How does a small helical protein cover a broad, greasy surface while accommodating the charged groups around it? That is the problem posed by this site on the Defective in cullin neddylation protein from Endopterygota. Its helices present leucines, methionines and aromatic rings, with lysines and a polar loop alongside. Every structure and binding outcome here is a computed prediction, and none comes from an experiment.

The target, possibly a single domain of the protein: MHTGPDGMEKFCDDIGVEPENVVMLVLAYKMGATQMGFFSRCEWLKGLTELECDSAAKMQSKLEYLKSILNDPNVFKSIYRYAYDFAKDSDQRSMDINTAKAMLQLLLGKHWPLYPHFAQFLDQSKYKVINKDQWCNILEFSRTINNELTNYDIDGAWPVMLDEFVEWLRLQRTCTSSTILS

The starting 64-residue minibinder: QSFMDRFLDMSGQEAFLAFLELAREIVDELFPGVSDDDRQDLVIIIVFYLIPRRQYLRRRRRRQ

This is the structural model for those sequences.
């Protein structure tokens, strides 16, 4: 039922997105304005003819609805987890570190104040890939651990990568303070 | 041919990065006055529309 090629269509339905009505209008406009060869002229004319006169206002309304869906923490968690599965593709690789950083910047960058420090930690680390357990725990860390790290439990069930990040950040903060004073 | 054709031969990771750049360009062109939070949400929406469409088209092409 959900195991066949329709699993990705189910994902769009689950988040309440009707992207063909909105994203296709945006893509068709952009492609028509700058690069004439990507769609046939017939496909362009059919799409534009089927749109209403007030499509810009209708587009804004749909985008506000789609944005409100992203504010649901359960929907966002589903999108976040799906991003990892997509990045693995059919070849079943772990997500490489550069892709992971771009995805984390996109999904968490504005809502997680420690993201810039985490990106710097990854740059200095030996990690070349992110596995699924690490990926999922980064979201939980971003939601639950405060910026001062005062509620981080080293004896908890966090993956070693996050233990290392916390230790690295505490050292950064301590060393910076000591270096400046001496 | 189709707008999506150039993305079907990329790896999933390459396609994501390409979609990210494209989505940012689309949002900046069509919604230049939105807040930074709204801009990021719109980029997410566009990227996560394009991803399932690519996966569907790749499956169809393999069956041909």
């Amino acid at each position: 039922m959900h195991t066949g090629p329709d699993g990705m269509e189910k994902f769009c339905d689950d988040i309440g997105v009707e992207p063909e009505n909105v994203v296709m209008l945006v893509l068709a406009y952009k492609m028509g304005a700058t690069q004439m060869g990507f769609f046939s002229r017939c496909e362009w004319l059919k799409g534009l003819t089927e749109l209403e006169c007030d499509s810009a206002a209708k587009m804004q309304s749909k985008l506000e609805y789609l944005k409100s869906i992203l504010n649901d923490p359960n929907v966002f968690k589903s999108i976040y987890r799906y991003a990892y599965d997509f990045a693995k593709d059919s070849d079943q690789r772990s997500m490489d570190i550069n892709t992971a950083k771009a995805m984390l910047q996109l999904l968490l960058g504005k809502h997680w104040p420690l993201y810039p420090h985490f990106a710097q930690f990854l740059d200095q680390s030996k990690y070349k890939v992110i596995n699924k357990d690490q990926w999922c725990n980064i979201l939980e860390f971003s939601r639950t651990i405060n910026n001062e790290l005062t509620n981080y439990d080293i004896d908890g069930a966090w993956p070693v990568m996050l233990d290392e990040f916390v230790e690295w950040l505490r050292l950064q903060r301590t060393c910076t303070s000591s270096t400046i004073l001496s | 041919q189709s707008f999506m054709d150039r993305f079907l031969d990329m790896s999933g990771q390459e396609a994501f990065l390409a979609f990210l750049e494209l989505a940012r360009e689309i949002v900046d062109e069509l919604f230049p006055g939105v807040s930074d939070d709204d801009r990021q949400d719109l980029v997410i929406i566009i990227v996560f529309y394009l991803i399932p469409r690519r996966q569907y088209l790749r499956r169809r092409r393999r069956r041909q």

Each variant is built on, and compared with, the template, meaning the best design so far. All mutations are in the binder.

Phe16→Tyr + Phe31→Tyr + Ile51→Leu is predicted to bind far more weakly. In the template, Phe16 on helix 2 rests against the target's Thr99, Ala102, Met103 and Leu106. The loop residue Phe31 meets target Met59 and Leu63, and Ile51 on helix 3 meets target Tyr82 and Phe86. The added hydroxyls may be costly to bury, but the variant cannot be placed reliably, so its contacts are unknown.

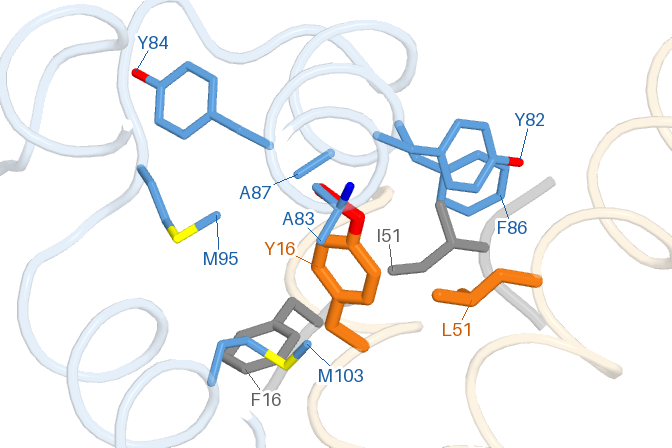
Phe16→Tyr and Ile51→Leu, with old side chains in gray, new ones in orange, and target residues including Tyr82, Phe86 and Met103 in blue. In every panel, a dashed line is a polar contact in that particular model; the text follows the consensus of the predictions, so the two can differ.

Leu30→Phe + Phe31→Trp + Gln55→Leu is far inferior by the score. Leu30, at the end of helix 2, originally touches target Val26, and Gln55 on helix 3 lies against target Phe86. Enlarging neighbors 30 and 31 could crowd the interface, though no dependable complex emerges to show it.

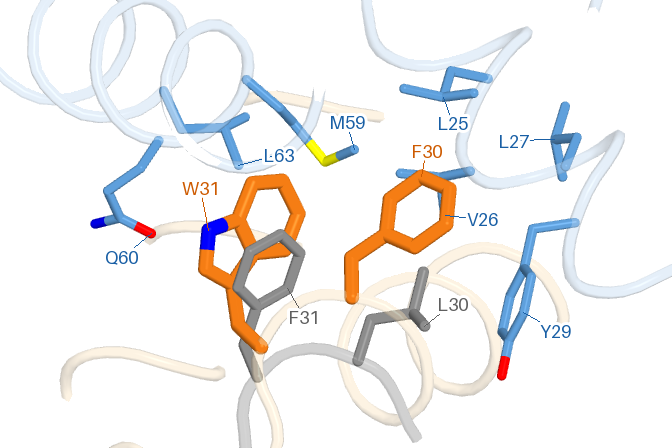
Leu30→Phe and Phe31→Trp, overlaid on the template's pose near target Val26, Met59 and Leu63.

With Phe16→Met + Asp37→Glu + Ile45→Lys, a much weaker binder is expected. On the template's helix 3, Asp37 lies against target Lys110, and Ile45 against target Leu66, Lys67 and Leu70. The new arrangement is uncertain, but losing a ring and putting a positive charge among leucines, beside another lysine, are both plausible costs.

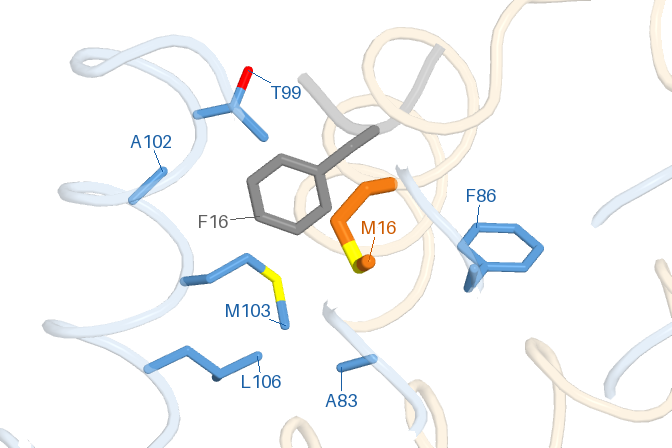
Phe16→Met among target Thr99, Ala102, Met103 and Leu106.

Gln13→Ser + Tyr49→Phe + Arg53→Lys is predicted to bind more weakly. Gln13 on helix 2 hydrogen-bonds to the target's Thr99 and to its backbone at Ala87 and Asp96. As the binder shifts, serine bonds only to Ala87, perhaps for lack of reach. Residue 49 moves from target Met24 to Leu66, and residue 53 has no lasting contact in either form.

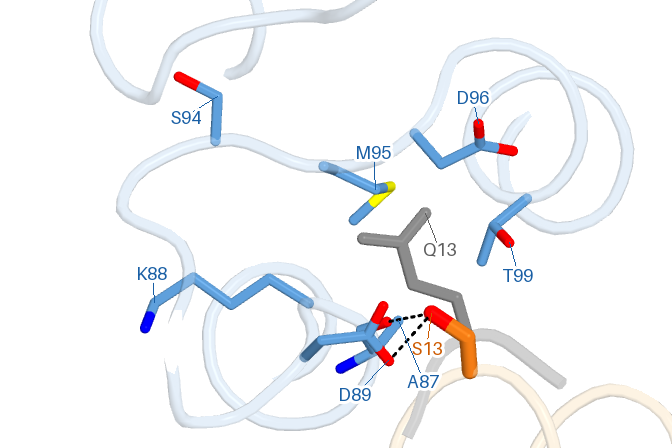
Gln13→Ser beside target Ala87, Asp96 and Thr99.

Phe48→Val alone is far inferior by the score. The ring on helix 3 sits among target Ile79, Tyr82, Ala83 and Leu107, and with valine the model finds no convincing placement. This template apparently depends on that hydrophobic packing.

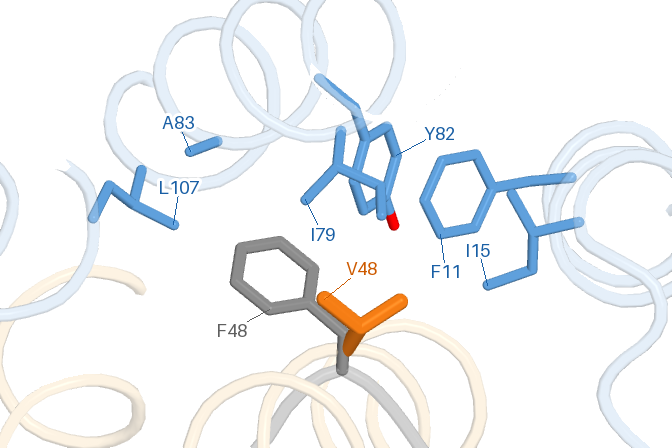
Phe48→Val, overlaid on the template's pose near target Ile79, Tyr82, Ala83 and Leu107.

On its own, Phe16→Tyr is expected to give a far weaker binder. One added hydroxyl is enough to leave the binding mode unresolved. The mostly nonpolar patch around target Met103 and Leu106 probably offers it neither room nor a good partner.

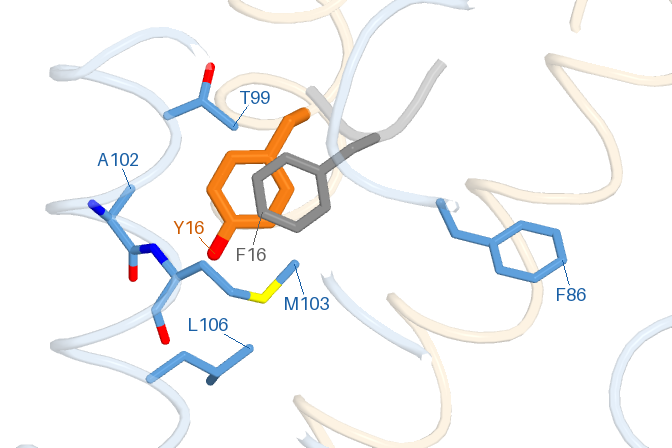
Phe16→Tyr with target Phe86, Thr99, Met103 and Leu106.

Leu20→Ile + Phe31→Leu + Ile51→Glu is inferior by the score. Leu20 normally leans on target Leu106, and the variant's contacts are unclear. Branching changes at 20, a ring disappears at 31, and a charge at 51 would face the target's aromatic rings, so any of them could contribute.

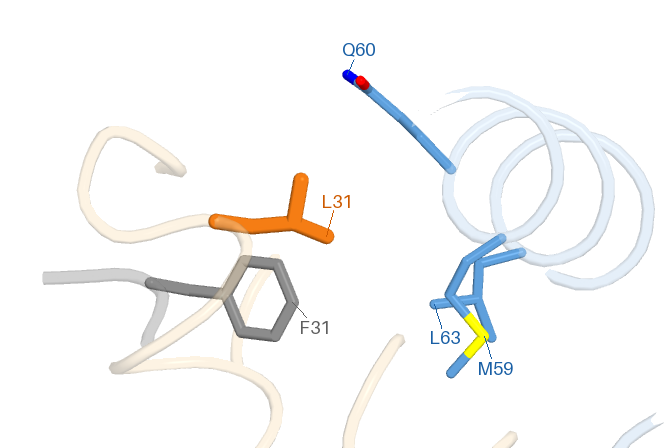
Phe31→Leu near target Met59, Gln60 and Leu63.

For Phe3→Glu + Phe16→Ile + Tyr56→Leu, the prediction is weaker binding. The template's Phe3 on helix 1 touches target Met31, while its Tyr56 has no regular partner. Lost aromatic packing at 3 or 16 is a reasonable guess, without a trustworthy structure to check.

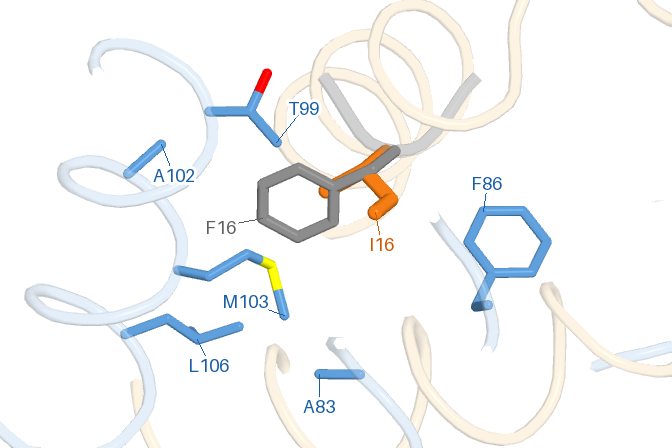
Phe16→Ile among target Ala102, Met103 and Leu106.

Leu50→Val + Arg53→His + Arg54→His is expected to be a weaker binder. Beforehand, Leu50 only grazes target Leu27, and Arg54 just brushes target Phe86 and Asp89. Afterward the binder's position is uncertain, and these marginal contacts do not explain why.

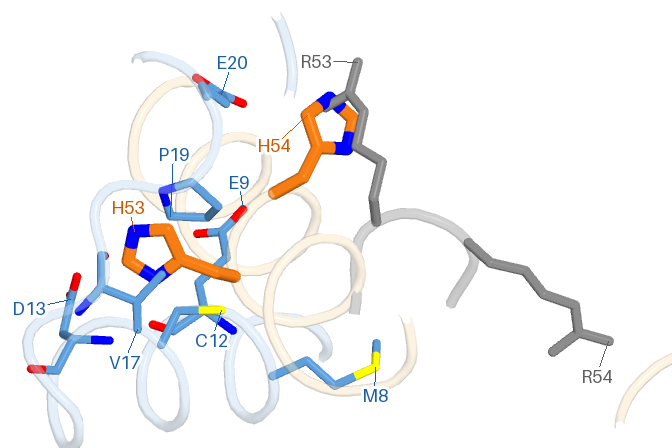
Arg53→His and Arg54→His, overlaid on the template's pose with target Asp13, Val17 and Glu20.

Gln13→Asn is predicted to bind far more weakly. The amide survives on a side chain one carbon shorter, yet no clear binding mode remains. From this template's position, asparagine may struggle to reach target Asp96 and Thr99.

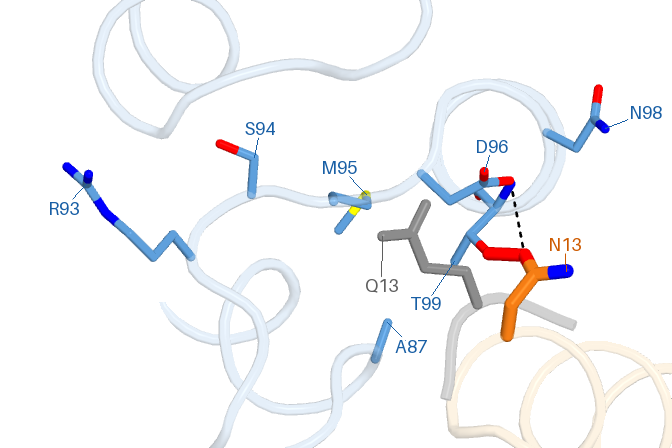
Gln13→Asn beside target Ala87, Asp96 and Thr99.

By the score, Asp41→Glu + Ile51→Val + Arg54→Glu is far inferior. Asp41 on helix 3 starts out against target Lys67 and Leu70. Lengthening it, trimming residue 51 or bringing an acid near target Asp89 might each hurt, but the modelled complex is too uncertain to say.

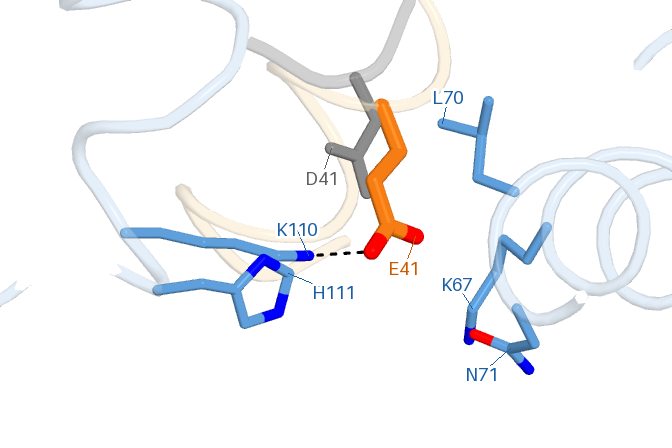
Asp41→Glu near target Lys67, Leu70 and Lys110.

Phe3→Trp + Ser11→Trp + Arg54→Phe is expected to be a much weaker binder. The template's Ser11, in a loop, skims target Asp89 and Arg93. Large rings at 11 and 54 may suit this charged edge poorly, although where they end up is unresolved.

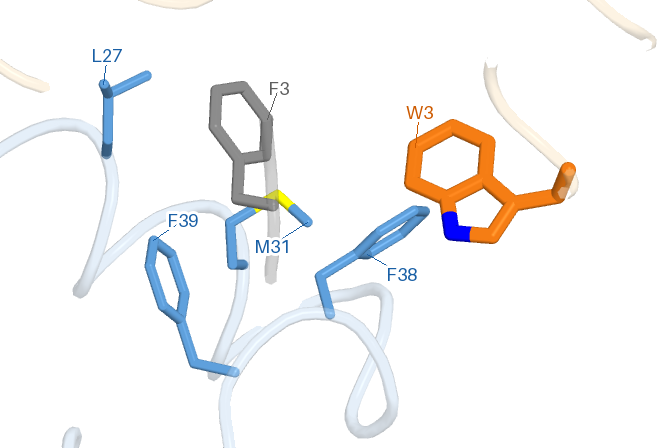
Phe3→Trp, overlaid on the template's pose near target Leu27, Met31 and Phe38.

Gln1→Ser + Ser2→Arg + Ile51→Met is predicted to bind more tightly and becomes the template. Residues 1 and 2 make no stable contact before or after. Met51 keeps target Phe86, but both it and the binder's Phe48 let go of target Tyr82. The binder shifts, bringing its Pro52 onto target Phe86 and its Gln13 into a backbone-to-backbone hydrogen bond with target Ala87. Flexible methionine may permit this reseating, though its effect is not isolated.

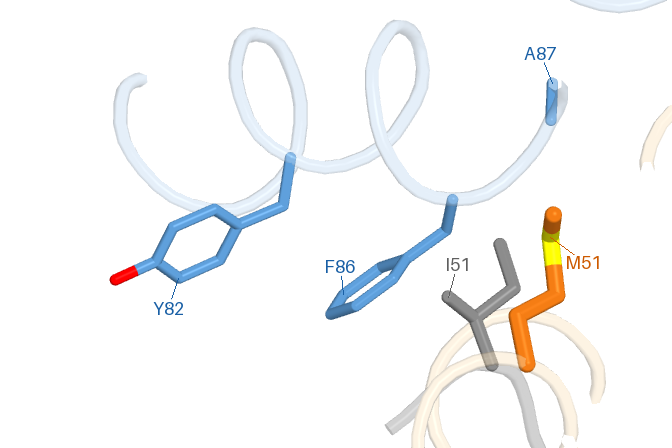
Ile51→Met with target Tyr82, Phe86 and Ala87.

Phe16→His is far inferior to this new template by the score. Histidine keeps a flat ring, but a smaller, more polar one, and no reliable fit is found. Together with the other replacements here, this suggests that the patch around target Met103 prefers phenylalanine's shape and nonpolar character.

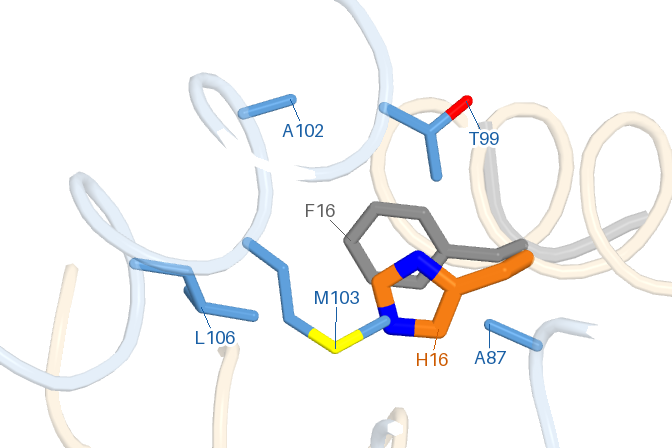
Phe16→His, overlaid on the template's pose near target Thr99, Met103 and Leu106.

Pro52→Met is expected to make a stronger binder and is carried forward. Proline touches target Phe86, whereas methionine lies against target Tyr82. As the binder resettles, its Ala15 and Phe16 pick up target Phe86 and its Gln13 presses against target Ala87, while its Phe48 loses target Met103. Replacing proline restores a backbone NH in helix 3 and adds reach, and either could explain the gain.

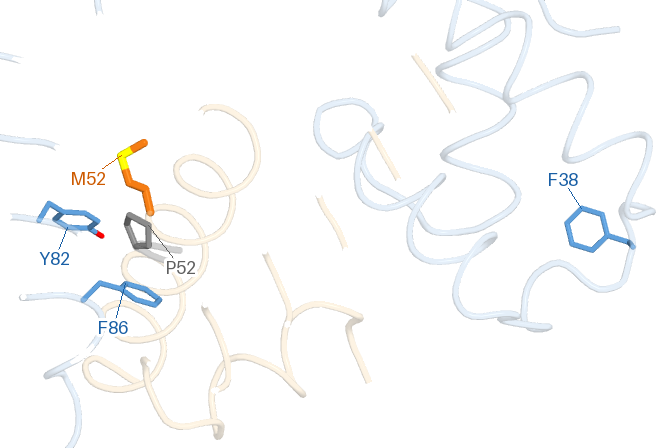
Pro52→Met near target Phe38, Tyr82 and Phe86.

Phe3→Ser + Gln13→Asn + Leu42→Asn is predicted to bind more weakly. Ser3 gives up target Met31, and Asn42 sets a polar amide against target Leu63 in place of leucine. In this shifted pose Asn13 keeps the hydrogen bonds to target Gln92, Asp96 and Thr99, so asparagine can reach them. However, binder Ala15 and Phe16 leave target Phe86. Such losses may outweigh new packing by binder Phe31 and Ile45 around target Leu63.

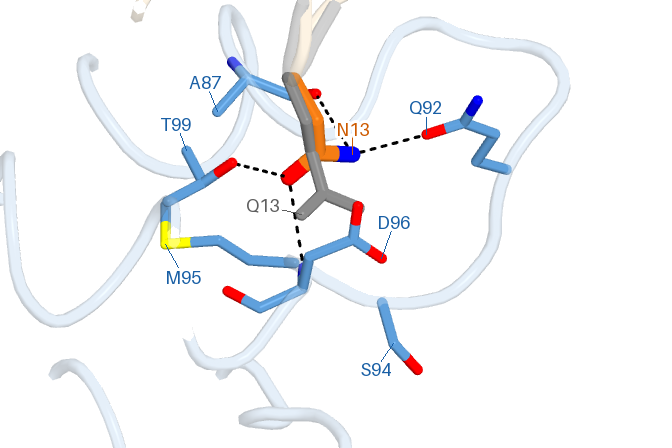
Gln13→Asn near target Gln92, Asp96 and Thr99, with the template overlaid on the new pose.

Val43→Leu + Phe48→Val + Arg54→Tyr is superior by the score and takes over as the template. Leu43 and Val48 actually loosen their contacts, only grazing target Leu106 and Ile79 respectively. Tyr54 stays against target Phe86 and replaces arginine's salt bridge to target Asp89 with a hydrogen bond. The binder moves: its Ala15 leaves target Phe86, its Ile26 gains target Met31, and its Gln55 packs against and hydrogen-bonds to target Tyr82. These gains may make the Phe48 ring dispensable here, despite the cost of removing it earlier, but no single mutation can take the credit.

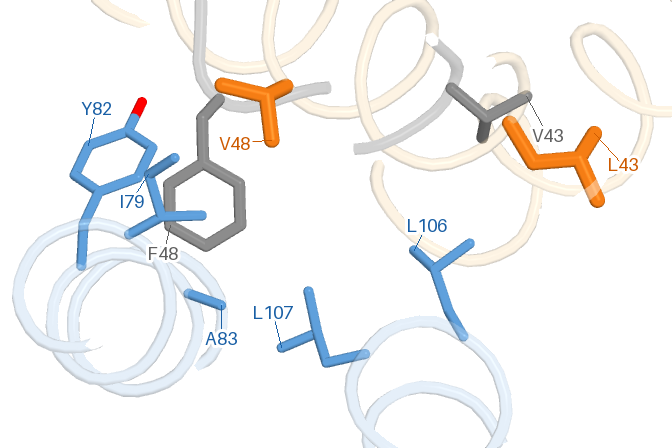
Phe48→Val and Val43→Leu with target Ile79, Tyr82, Leu106 and Leu107.

With Gln55→Trp, the design is expected to be a weaker binder. Tryptophan makes only glancing contact with target Tyr82, forfeiting glutamine's hydrogen bond and its packing against target Phe86. Binder Ile26 also slips off target Met31. A slim amide seems to fit beside these rings better than a bulky indole.

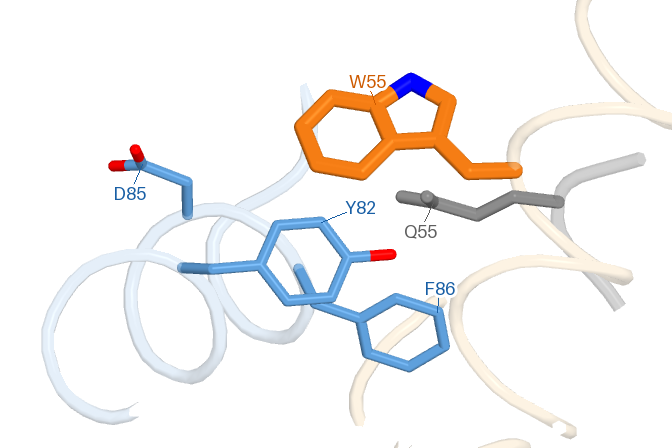
Gln55→Trp beside target Tyr82, Asp85 and Phe86.

The best design overall carries Gln1→Ser + Ser2→Arg + Val43→Leu + Phe48→Val + Ile51→Met + Pro52→Met + Arg54→Tyr. It is predicted to bind far more tightly than the start, with a confidently modelled interface.

Its sequence: SRFMDRFLDMSGQEAFLAFLELAREIVDELFPGVSDDDRQDLLIIIVVYLMMRYQYLRRRRRRQ

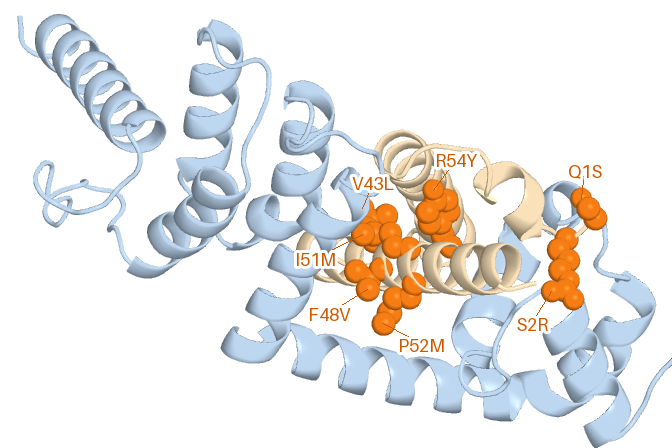
The final complex, with the target in pale blue, the binder in pale orange and side chains that differ from the start as orange spheres.

For this target, the predictions favor a binder whose helix 2 offers phenylalanine at 16 to the patch around target Met103 and Leu106, and glutamine at 13 to target Thr99 and the Asp96 backbone. On helix 3, the favored design keeps aliphatic residues at 42, 44 and 45 against the target's leucines, and aspartates at 38 and 41 paired with target Lys67 and Lys110. Around target Tyr82 and Phe86, it uses flexible methionines at 51 and 52, then tyrosine at 54 and glutamine at 55, which both pack and hydrogen-bond.

The predictions argue against a polar ring at binder position 16, a shorter side chain at 13, proline at 52 and tryptophan at 55. The size needed at 48 depends on context, so a small residue there is best considered only when the rest of the interface can compensate.